The target is a lipocalin-like domain-containing protein from Burkholderiales, possibly one domain of a longer chain: MALAAAALVALATGCSGSEPRAEQFVGKWKSSRLATAPLHMHGNGEWEIRSADSQVMQYGLWQLEGQRMVWNIKIDGRLERDVNAIVSAGKNRFELRERDGSVTRFERLE

The starting design is a helical minibinder of 88 residues: MTMDRFLRAFALLLFKNREELRRAIRRAEREGDPASREMARVLRKIAEVEGEEPSEELIEEFKRASRAYMRRHRLTPLSFLMRLTAPQ

A model of the two together, with the target as the first chain:
Amino acid sequence: MALAAAALVALATGCSGSEPRAEQFVGKWKSSRLATAPLHMHGNGEWEIRSADSQVMQYGLWQLEGQRMVWNIKIDGRLERDVNAIVSAGKNRFELRERDGSVTRFERLE
Amino acid sequence: MTMDRFLRAFALLLFKNREELRRAIRRAEREGDPASREMARVLRKIAEVEGEEPSEELIEEFKRASRAYMRRHRLTPLSFLMRLTAPQ
Repeated sequence: MALAAAALVALATGCSGSEPRAEQFVGKWKSSRLATAPLHMHGNGEWEIRSADSQVMQYGLWQLEGQRMVWNIKIDGRLERDVNAIVSAGKNRFELRERDGSVTRFERLE
Repeated sequence: MTMDRFLRAFALLLFKNREELRRAIRRAEREGDPASREMARVLRKIAEVEGEEPSEELIEEFKRASRAYMRRHRLTPLSFLMRLTAPQ
């Protein structure tokens, strides 16, 4: 009787991309544009900007498309869409490039 | 939401955020076209309000100036908000 000994070392080398994930953006954010009106981004794809007394001032939808953040707001029955390139994204900070090339910075508040 | 509600909320946001309001005024003044000059004029009136909020008449001026500004510069509501609050 012959026993065949096979030693196979399978190295699973997972290369995960650095593509932004939606959960990175969920939370409450202070923007460099509206420092006293926090942006709330919800996991269900809704966003809102609230006043200091927590009243909703603006709201809409957000989603990711690759390295871009897509914003939608419905005004007078029409969907208005805006797209921003994601310049950087981390646990507590992200940056978006606006249509005019300027950068908006967001710092996590919660 | 309606455009009227969006514009009212934006006026109140700018009223409550003085640094952003000053930046919006400076931007509109630098642009120089008639719609931008009218926008700057209305924003300066908002900056001069001494009460708890701008009057209804002033908010109506803001709505009219904002619509003309967006039309002149071919802006969506979101790009209008972002343009006026841009850091400079």

The site is a set of target strands and their adjoining loops. The strands offer nonpolar side chains, including Trp47, Met57, Trp71, Ile73 and Ile75, alongside the acidic Glu80, Asp82 and Glu98. The loops contribute Arg33, Leu34, Thr36, Asp76 and Asp100. The binder meets this surface mainly through helices 1 and 5. All structures and outcomes here are computed, and none comes from a binding measurement.

Each round is compared with the working design, the best so far, which is initially the starting design. Substitutions always refer to the binder.

Round 1 tests M3F, and the modelled interaction gets weaker. The binder's Met3, early in helix 1, lies against the target's Ile75 and hydrogen bonds through its backbone to Asp76. With phenylalanine, the binder cannot be placed reliably. A rigid ring may fit here less readily than a flexible chain, and the substitution is dropped.

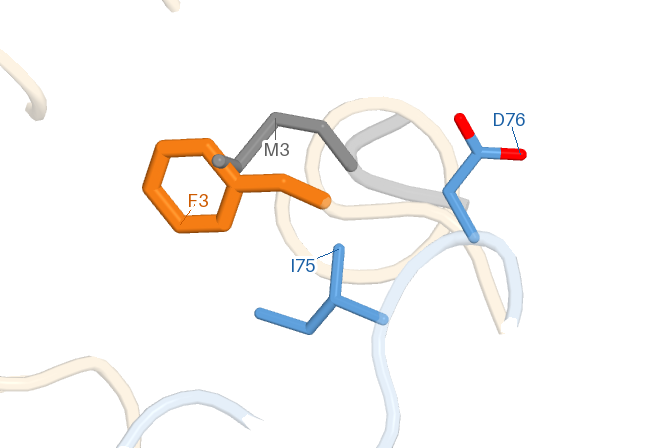
M3F near Ile75 and Asp76, with the old side chain gray, the new one orange and target residues blue. In every panel, a dashed line is a polar contact in that particular model; some don't hold up in repeat predictions, and the text doesn't count them.

Round 2 combines S79N+A86F, which weakens the modelled interaction. Ser79 in helix 5 only grazes the target's Asp82, and Ala86 in the following loop is marginally near the target's Arg33, Asp100 and Ser102. The variant's placement is uncertain. Such light contacts explain little, and neither substitution can be singled out. Both are discarded.

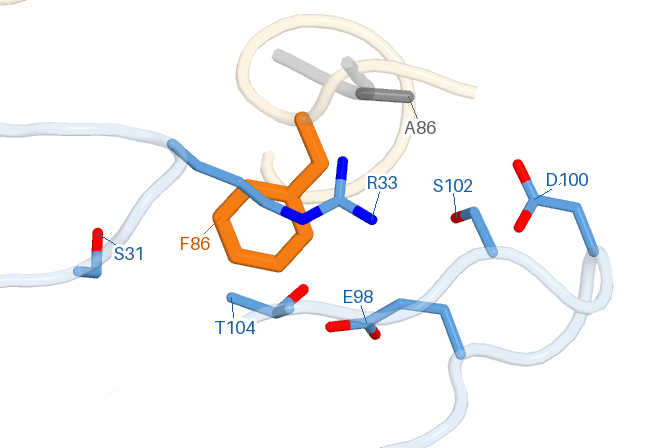
A86F, laid onto the earlier design's pose, near the target's Arg33, Asp100 and Ser102.

In round 3, P77M gives a weaker modelled interaction. Pro77 in helix 5 rests against the target's Ile75 and Glu80, whereas the methionine variant has no dependable binding geometry. Proline is compact and restricts the backbone, and either property could matter. It stays.

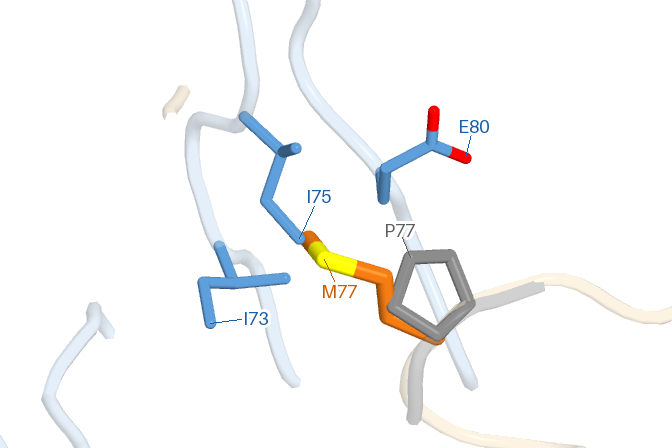
P77M, laid onto the earlier design's pose, beside the target's Ile73, Ile75 and Glu80.

Round 4 introduces A9F, and the modelled interaction weakens. Ala9 in helix 1 touches the target's Met57. An aromatic ring can pair well with methionine, but this variant finds no convincing position on the target. The ring may be too broad for the space, so it is not kept.

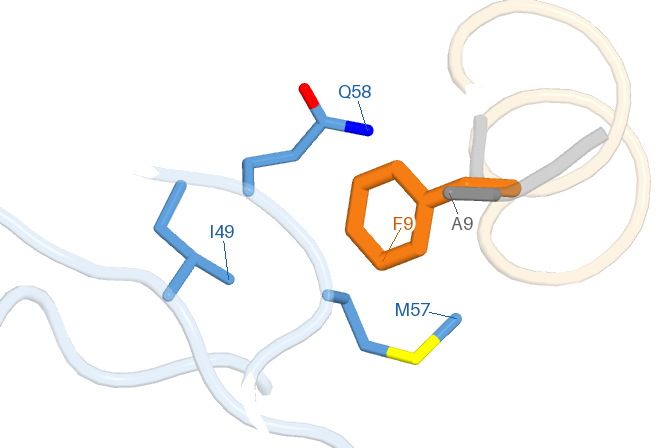
A9F with the target's Ile49, Met57 and Gln58.

Round 5 makes P87A, leaving the modelled interaction about the same. Pro87, in the binder's tail, leans on the target's Arg33, while alanine merely brushes Ser32. The proline contact therefore seems to contribute little. With nothing gained, the working design stands.

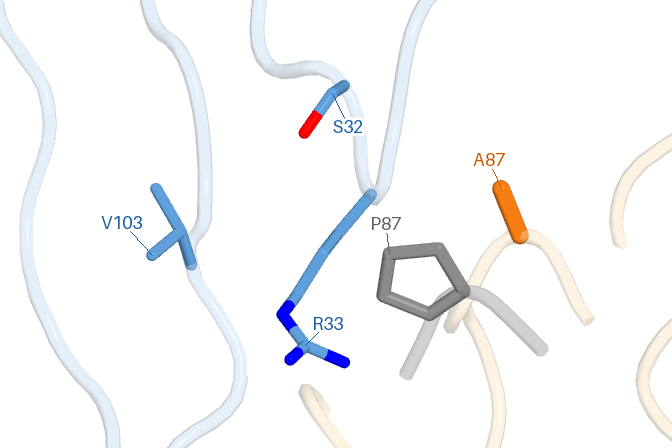
P87A near the target's Ser32, Arg33 and Val103.

With T85W in round 6, the modelled interaction becomes weaker. Thr85 in helix 5 sits against the target's Arg33 and forms a backbone hydrogen bond with it. Tryptophan leaves the complex poorly defined, perhaps because a large, mostly nonpolar ring system cannot stand in for a small polar group beside this loop. Threonine is retained.

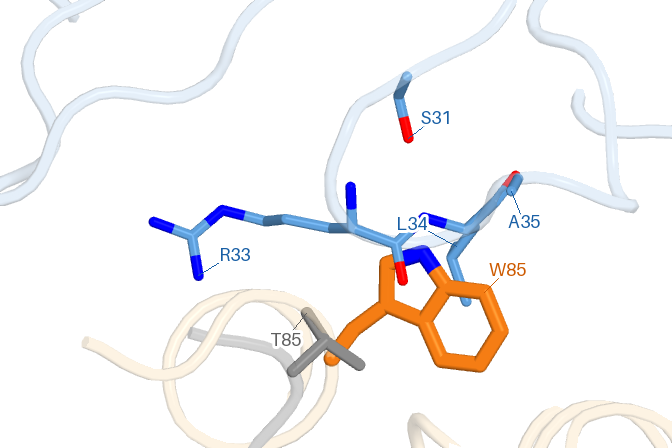
T85W, laid onto the earlier design's pose, beside the target's Arg33, Leu34 and Ala35.

Round 7 pairs E20W+A86D, and the result is a weaker modelled interaction. Glu20 in helix 2 contacts the target's Arg33 and Leu34, while Ala86 scarcely reaches the target. No trustworthy pose emerges for the variant. Tryptophan could crowd the loop, or the new aspartate could be repelled by the target's Asp100. The pair does not separate these possibilities and is set aside.

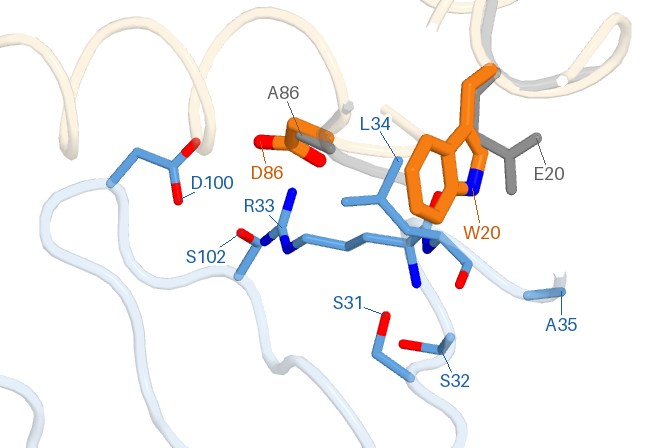
E20W+A86D, laid onto the earlier design's pose, near the target's Arg33, Leu34 and Asp100.

Round 8 tests K16R, and the modelled interaction gets much stronger. Lys16 in helix 1 just skims the target's Thr36, and arginine, which keeps the positive charge, makes no persistent contact at all. The binder as a whole shifts, however. Its Met1 gains contacts with the target's Val56 and Met57 and a backbone hydrogen bond to Tyr59, giving up Ile73 and a bond to Lys74. Its Phe6 loses a bond to the target's Gln58. These exchanges do not clearly explain the gain, which may be indirect. K16R enters the working design.

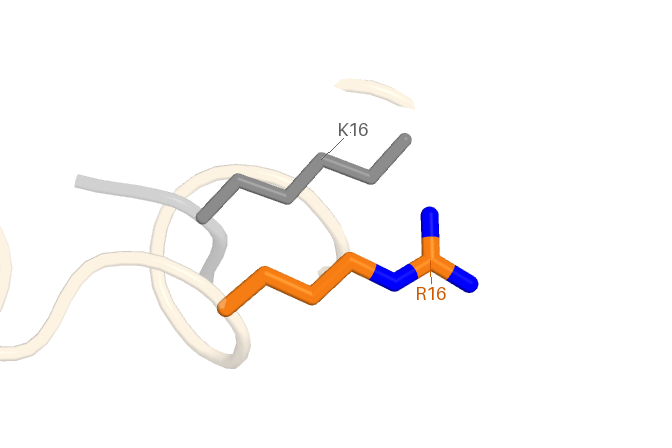
K16R, with no target residue close enough to be drawn.

In round 9, T85L makes the modelled interaction much weaker. In the shifted pose, the binder's Thr85 touches the target's Arg33 and Leu34 and hydrogen bonds to the backbone of Arg33. Leucine has no hydroxyl for that bond, and its variant cannot be positioned with confidence. As with tryptophan, added bulk and lost polarity are both plausible causes. The substitution is rejected.

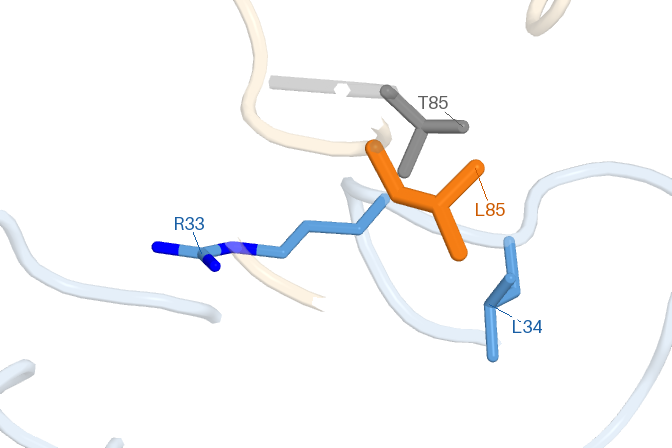
T85L next to the target's Arg33 and Leu34.

Round 10 brings L78W, which greatly strengthens the modelled interaction. Leu78 in helix 5 sits among the target's Trp47, Trp71 and Ile73, with a backbone hydrogen bond to Gln58. Tryptophan keeps the contacts with both target tryptophans, reaches Asp82, and hydrogen bonds with Asn84 and Glu98. The likely reason for the gain is that this pocket is both nonpolar and polar: an indole offers a broad ring face together with an NH donor, which leucine's side chain lacks. Contacts around the binder's Met1, Phe6 and Ala9 also rearrange. L78W is carried forward with K16R.

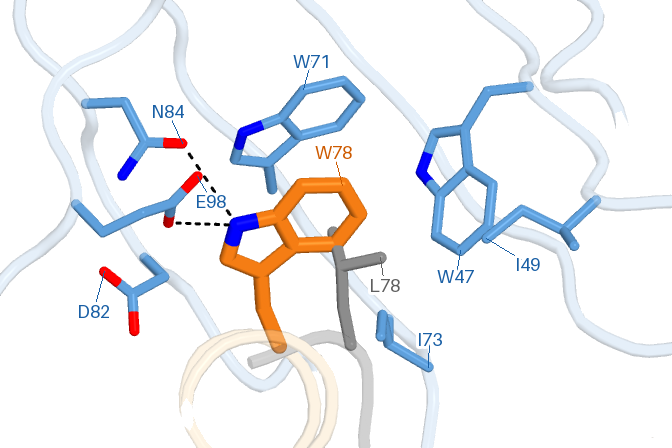
L78W among the target's Trp47, Trp71, Ile73, Asp82, Asn84 and Glu98.

Round 11 combines M3R+A9E, both in helix 1, and the modelled interaction gets stronger. Arg3 preserves methionine's contact with the target's Ile75 and its backbone bond to Asp76, and adds salt bridges to Asp76 and Glu80. Arginine's hydrocarbon stem and charged tip suit such neighbours, although it also approaches the like charge of the target's Arg78. The binder's Glu9 keeps alanine's contact with Met57 and extends to the target's Gln55, so this position can hold a longer side chain. The salt bridges are an attractive explanation, but neither substitution is tested alone. Both join the working design.

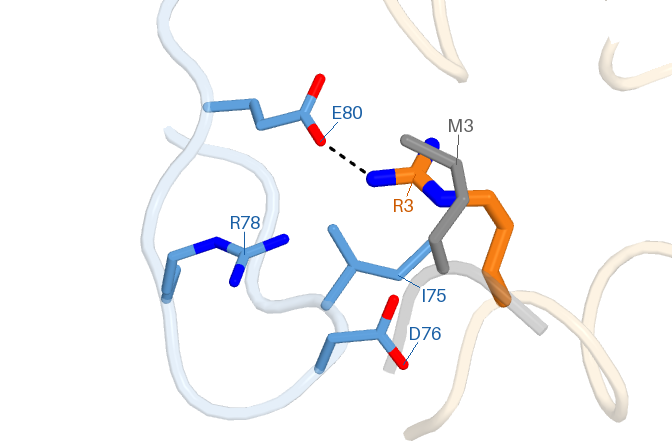
M3R with the target's Ile75, Asp76, Arg78 and Glu80.

After R3P in round 12, the modelled interaction is much weaker. Proline still touches the target's Ile75 and Asp76, but the salt bridges and backbone hydrogen bond of Arg3 are gone. It has neither a charge nor a backbone NH, which probably accounts for much of the loss. Farther away, the binder's Arg27 also loses its salt bridge to the target's Asp100. Arg3 remains.

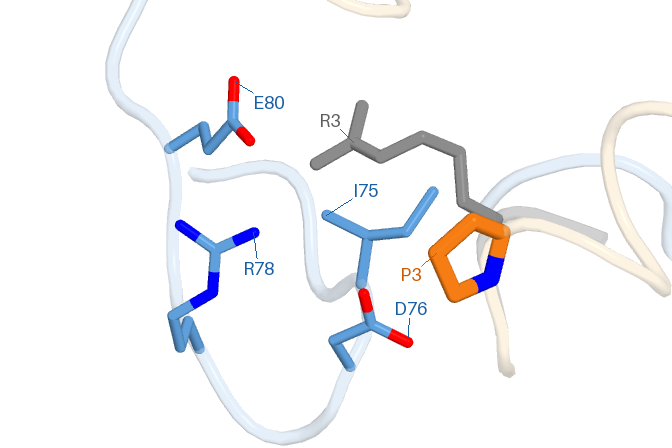
R3P near the target's Ile75, Asp76, Arg78 and Glu80.

Round 13 tests F10L+P77F, and the modelled interaction weakens sharply. Phe10 in helix 1 lies on the target's Met57, whereas the smaller leucine only just reaches Gln58. The binder's Pro77 nestles among the target's Gln58, Ile73, Ile75 and Glu80. Phenylalanine keeps only Ile75 and Glu80, and the backbone hydrogen bond moves from Gln58 to Glu80. Both positions lose packing, so the blame cannot be divided, though the result agrees with P77M in favoring proline. Neither is adopted.

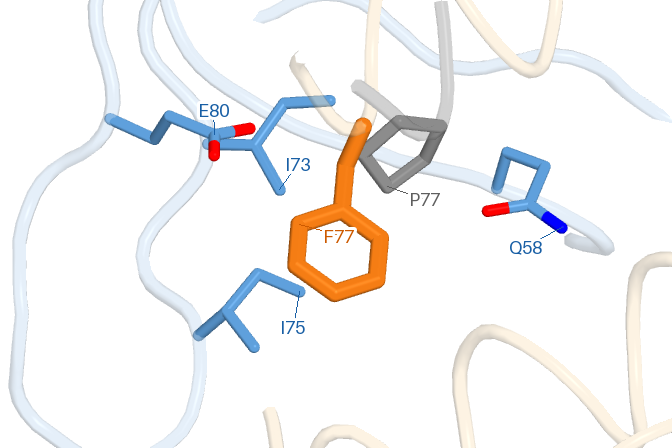
P77F beside the target's Gln58, Ile73, Ile75 and Glu80.

Round 14 applies S79Y+R83D in helix 5, giving a far weaker modelled interaction. Where serine made little contact, Tyr79 presses against the target's Glu80, Asp82 and Arg99 and hydrogen bonds to Asp82. Arg83 was only loosely near the target's Arg33, and aspartate makes no lasting contact. Despite some new interactions elsewhere, the binder's Arg3 loses Ile75 and Glu80, and its Arg27 loses Asp100. Local gains seem to come at the expense of established contacts, through either substitution or both. The pair is dropped.

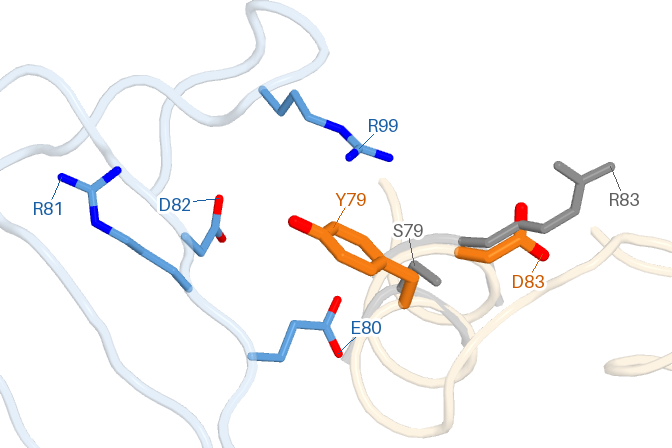
S79Y+R83D, with the old binder laid onto the new pose, near the target's Glu80, Arg81, Asp82 and Arg99.

In round 15, T85I leaves the modelled interaction much weaker. Isoleucine is branched like threonine, yet the binder shifts, and position 85 trades its hold on the target's Arg33 and Leu34 for glancing contacts with Ser31 and Ile49. The binder's Arg3 also loses its salt bridge to Asp76. Tryptophan, leucine and isoleucine are all larger and less polar than threonine, which suggests that its size, its hydroxyl or both help seat helix 5. Thr85 stays.

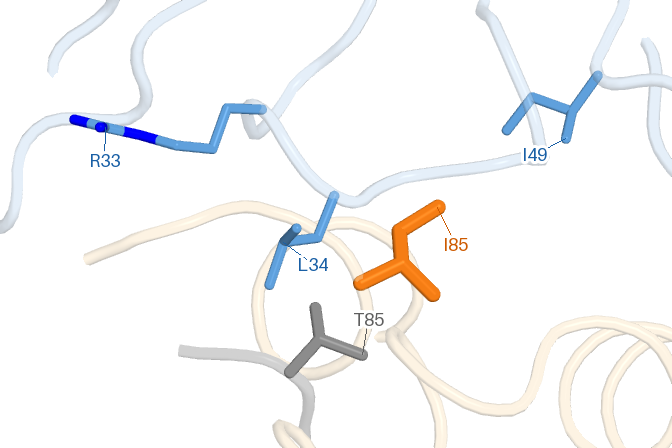
T85I with the target's Arg33, Leu34 and Ile49.

Round 16 makes M1I+R3K, and the modelled interaction is essentially unchanged. At the binder's N-terminus, isoleucine keeps the contact with the target's Met57 and a backbone bond to Asp76, but lets go of Val56 and Tyr59. Lys3 retains Ile75, the backbone bond to Asp76 and the Glu80 salt bridge. It loses the Asp76 salt bridge but also avoids the target's Arg78. Either long, positive side chain appears workable, although the substitutions could offset each other. The working design is not replaced.

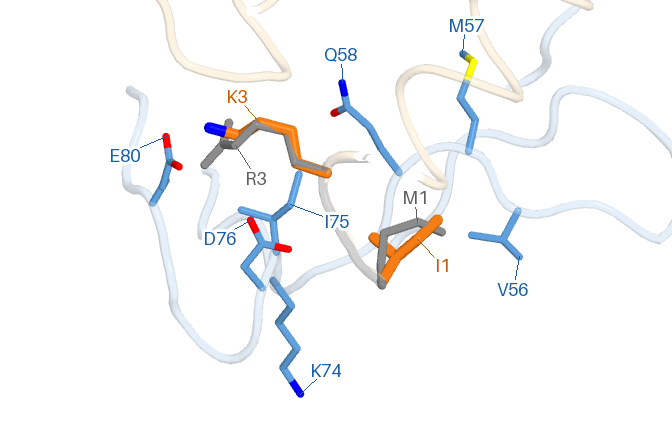
M1I+R3K near the target's Val56, Met57, Ile75, Asp76 and Glu80.

Round 17 introduces N17L, and the modelled interaction gets weaker. Asn17, in the loop after helix 1, touches and hydrogen bonds to the target's Thr36. Leucine is similar in size but cannot make a side-chain hydrogen bond, and it contacts Ala37 instead. Losing that polar link is a likely cause, though the binder's Arg3 also gives up its Asp76 salt bridge. Asparagine is kept.

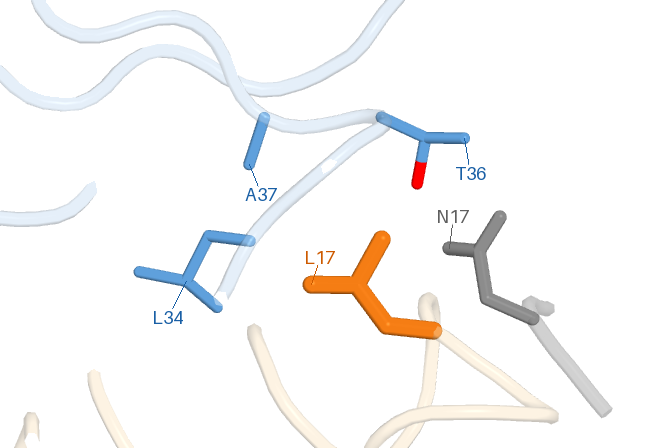
N17L near the target's Leu34, Thr36 and Ala37.

With R5E in round 18, the modelled interaction holds about level. Arg5 in helix 1 hardly meets the target's Gln55, and glutamate has no stable partner. The binder's Phe6 and Pro77 lose contact with Gln58 and Glu80 respectively, at no evident cost. Tolerance of a charge reversal suggests a peripheral position. The substitution is not carried forward.

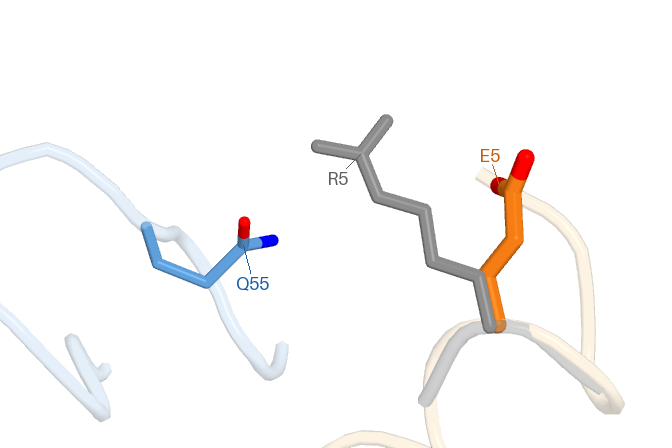
R5E beside the target's Gln55.

The best design overall is the one reached in round 11, M3R+A9E+K16R+L78W. Its modelled interaction is much stronger than that of the starting design, and its interface is predicted with confidence.

Its sequence is: MTRDRFLREFALLLFRNREELRRAIRRAEREGDPASREMARVLRKIAEVEGEEPSEELIEEFKRASRAYMRRHRLTPWSFLMRLTAPQ

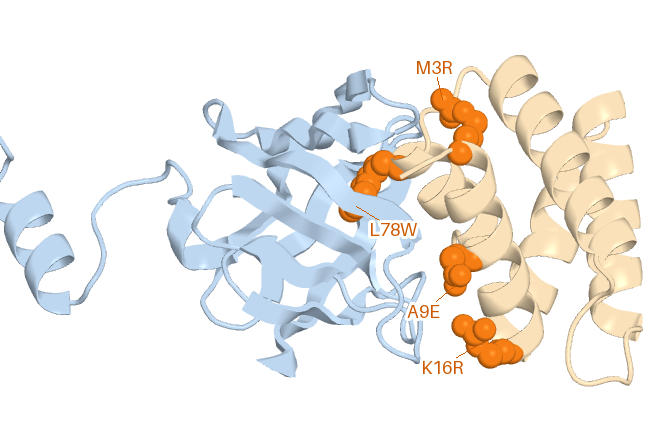
The whole final complex, with the target pale blue, the binder pale orange and side chains that differ from the start as orange spheres.

For this target, the predictions favor a large aromatic side chain with a hydrogen bond donor at binder position 78. In the final model, tryptophan sits among the target's Leu39, Trp47, Ile49, Trp71, Ile73 and Phe106 and bonds to Asn84 and Glu98. Beside it they favor the compact Pro77, and farther along the helix the small, polar Thr85 against the target's Arg33 and Leu34.

At binder position 3, they favor a long, positive side chain that can lie along the target's Ile75 and reach its acidic neighbours, with the backbone free to bond to Asp76. The binder's Phe6, Glu9, Phe10 and Leu13 cover the target's Met57, its Asn17 supplies a polar partner for Thr36, and its Arg27 pairs with Asp100. Arginine is favored at position 16 despite having no steady contact, while positions 5 and 87 look tolerant.

The predictions argue against phenylalanine or proline at position 3, phenylalanine at 9, leucine at 17, bulkier residues at 77 and larger nonpolar ones at 85. They also warn against new contacts that come at the cost of those already holding the binder in place.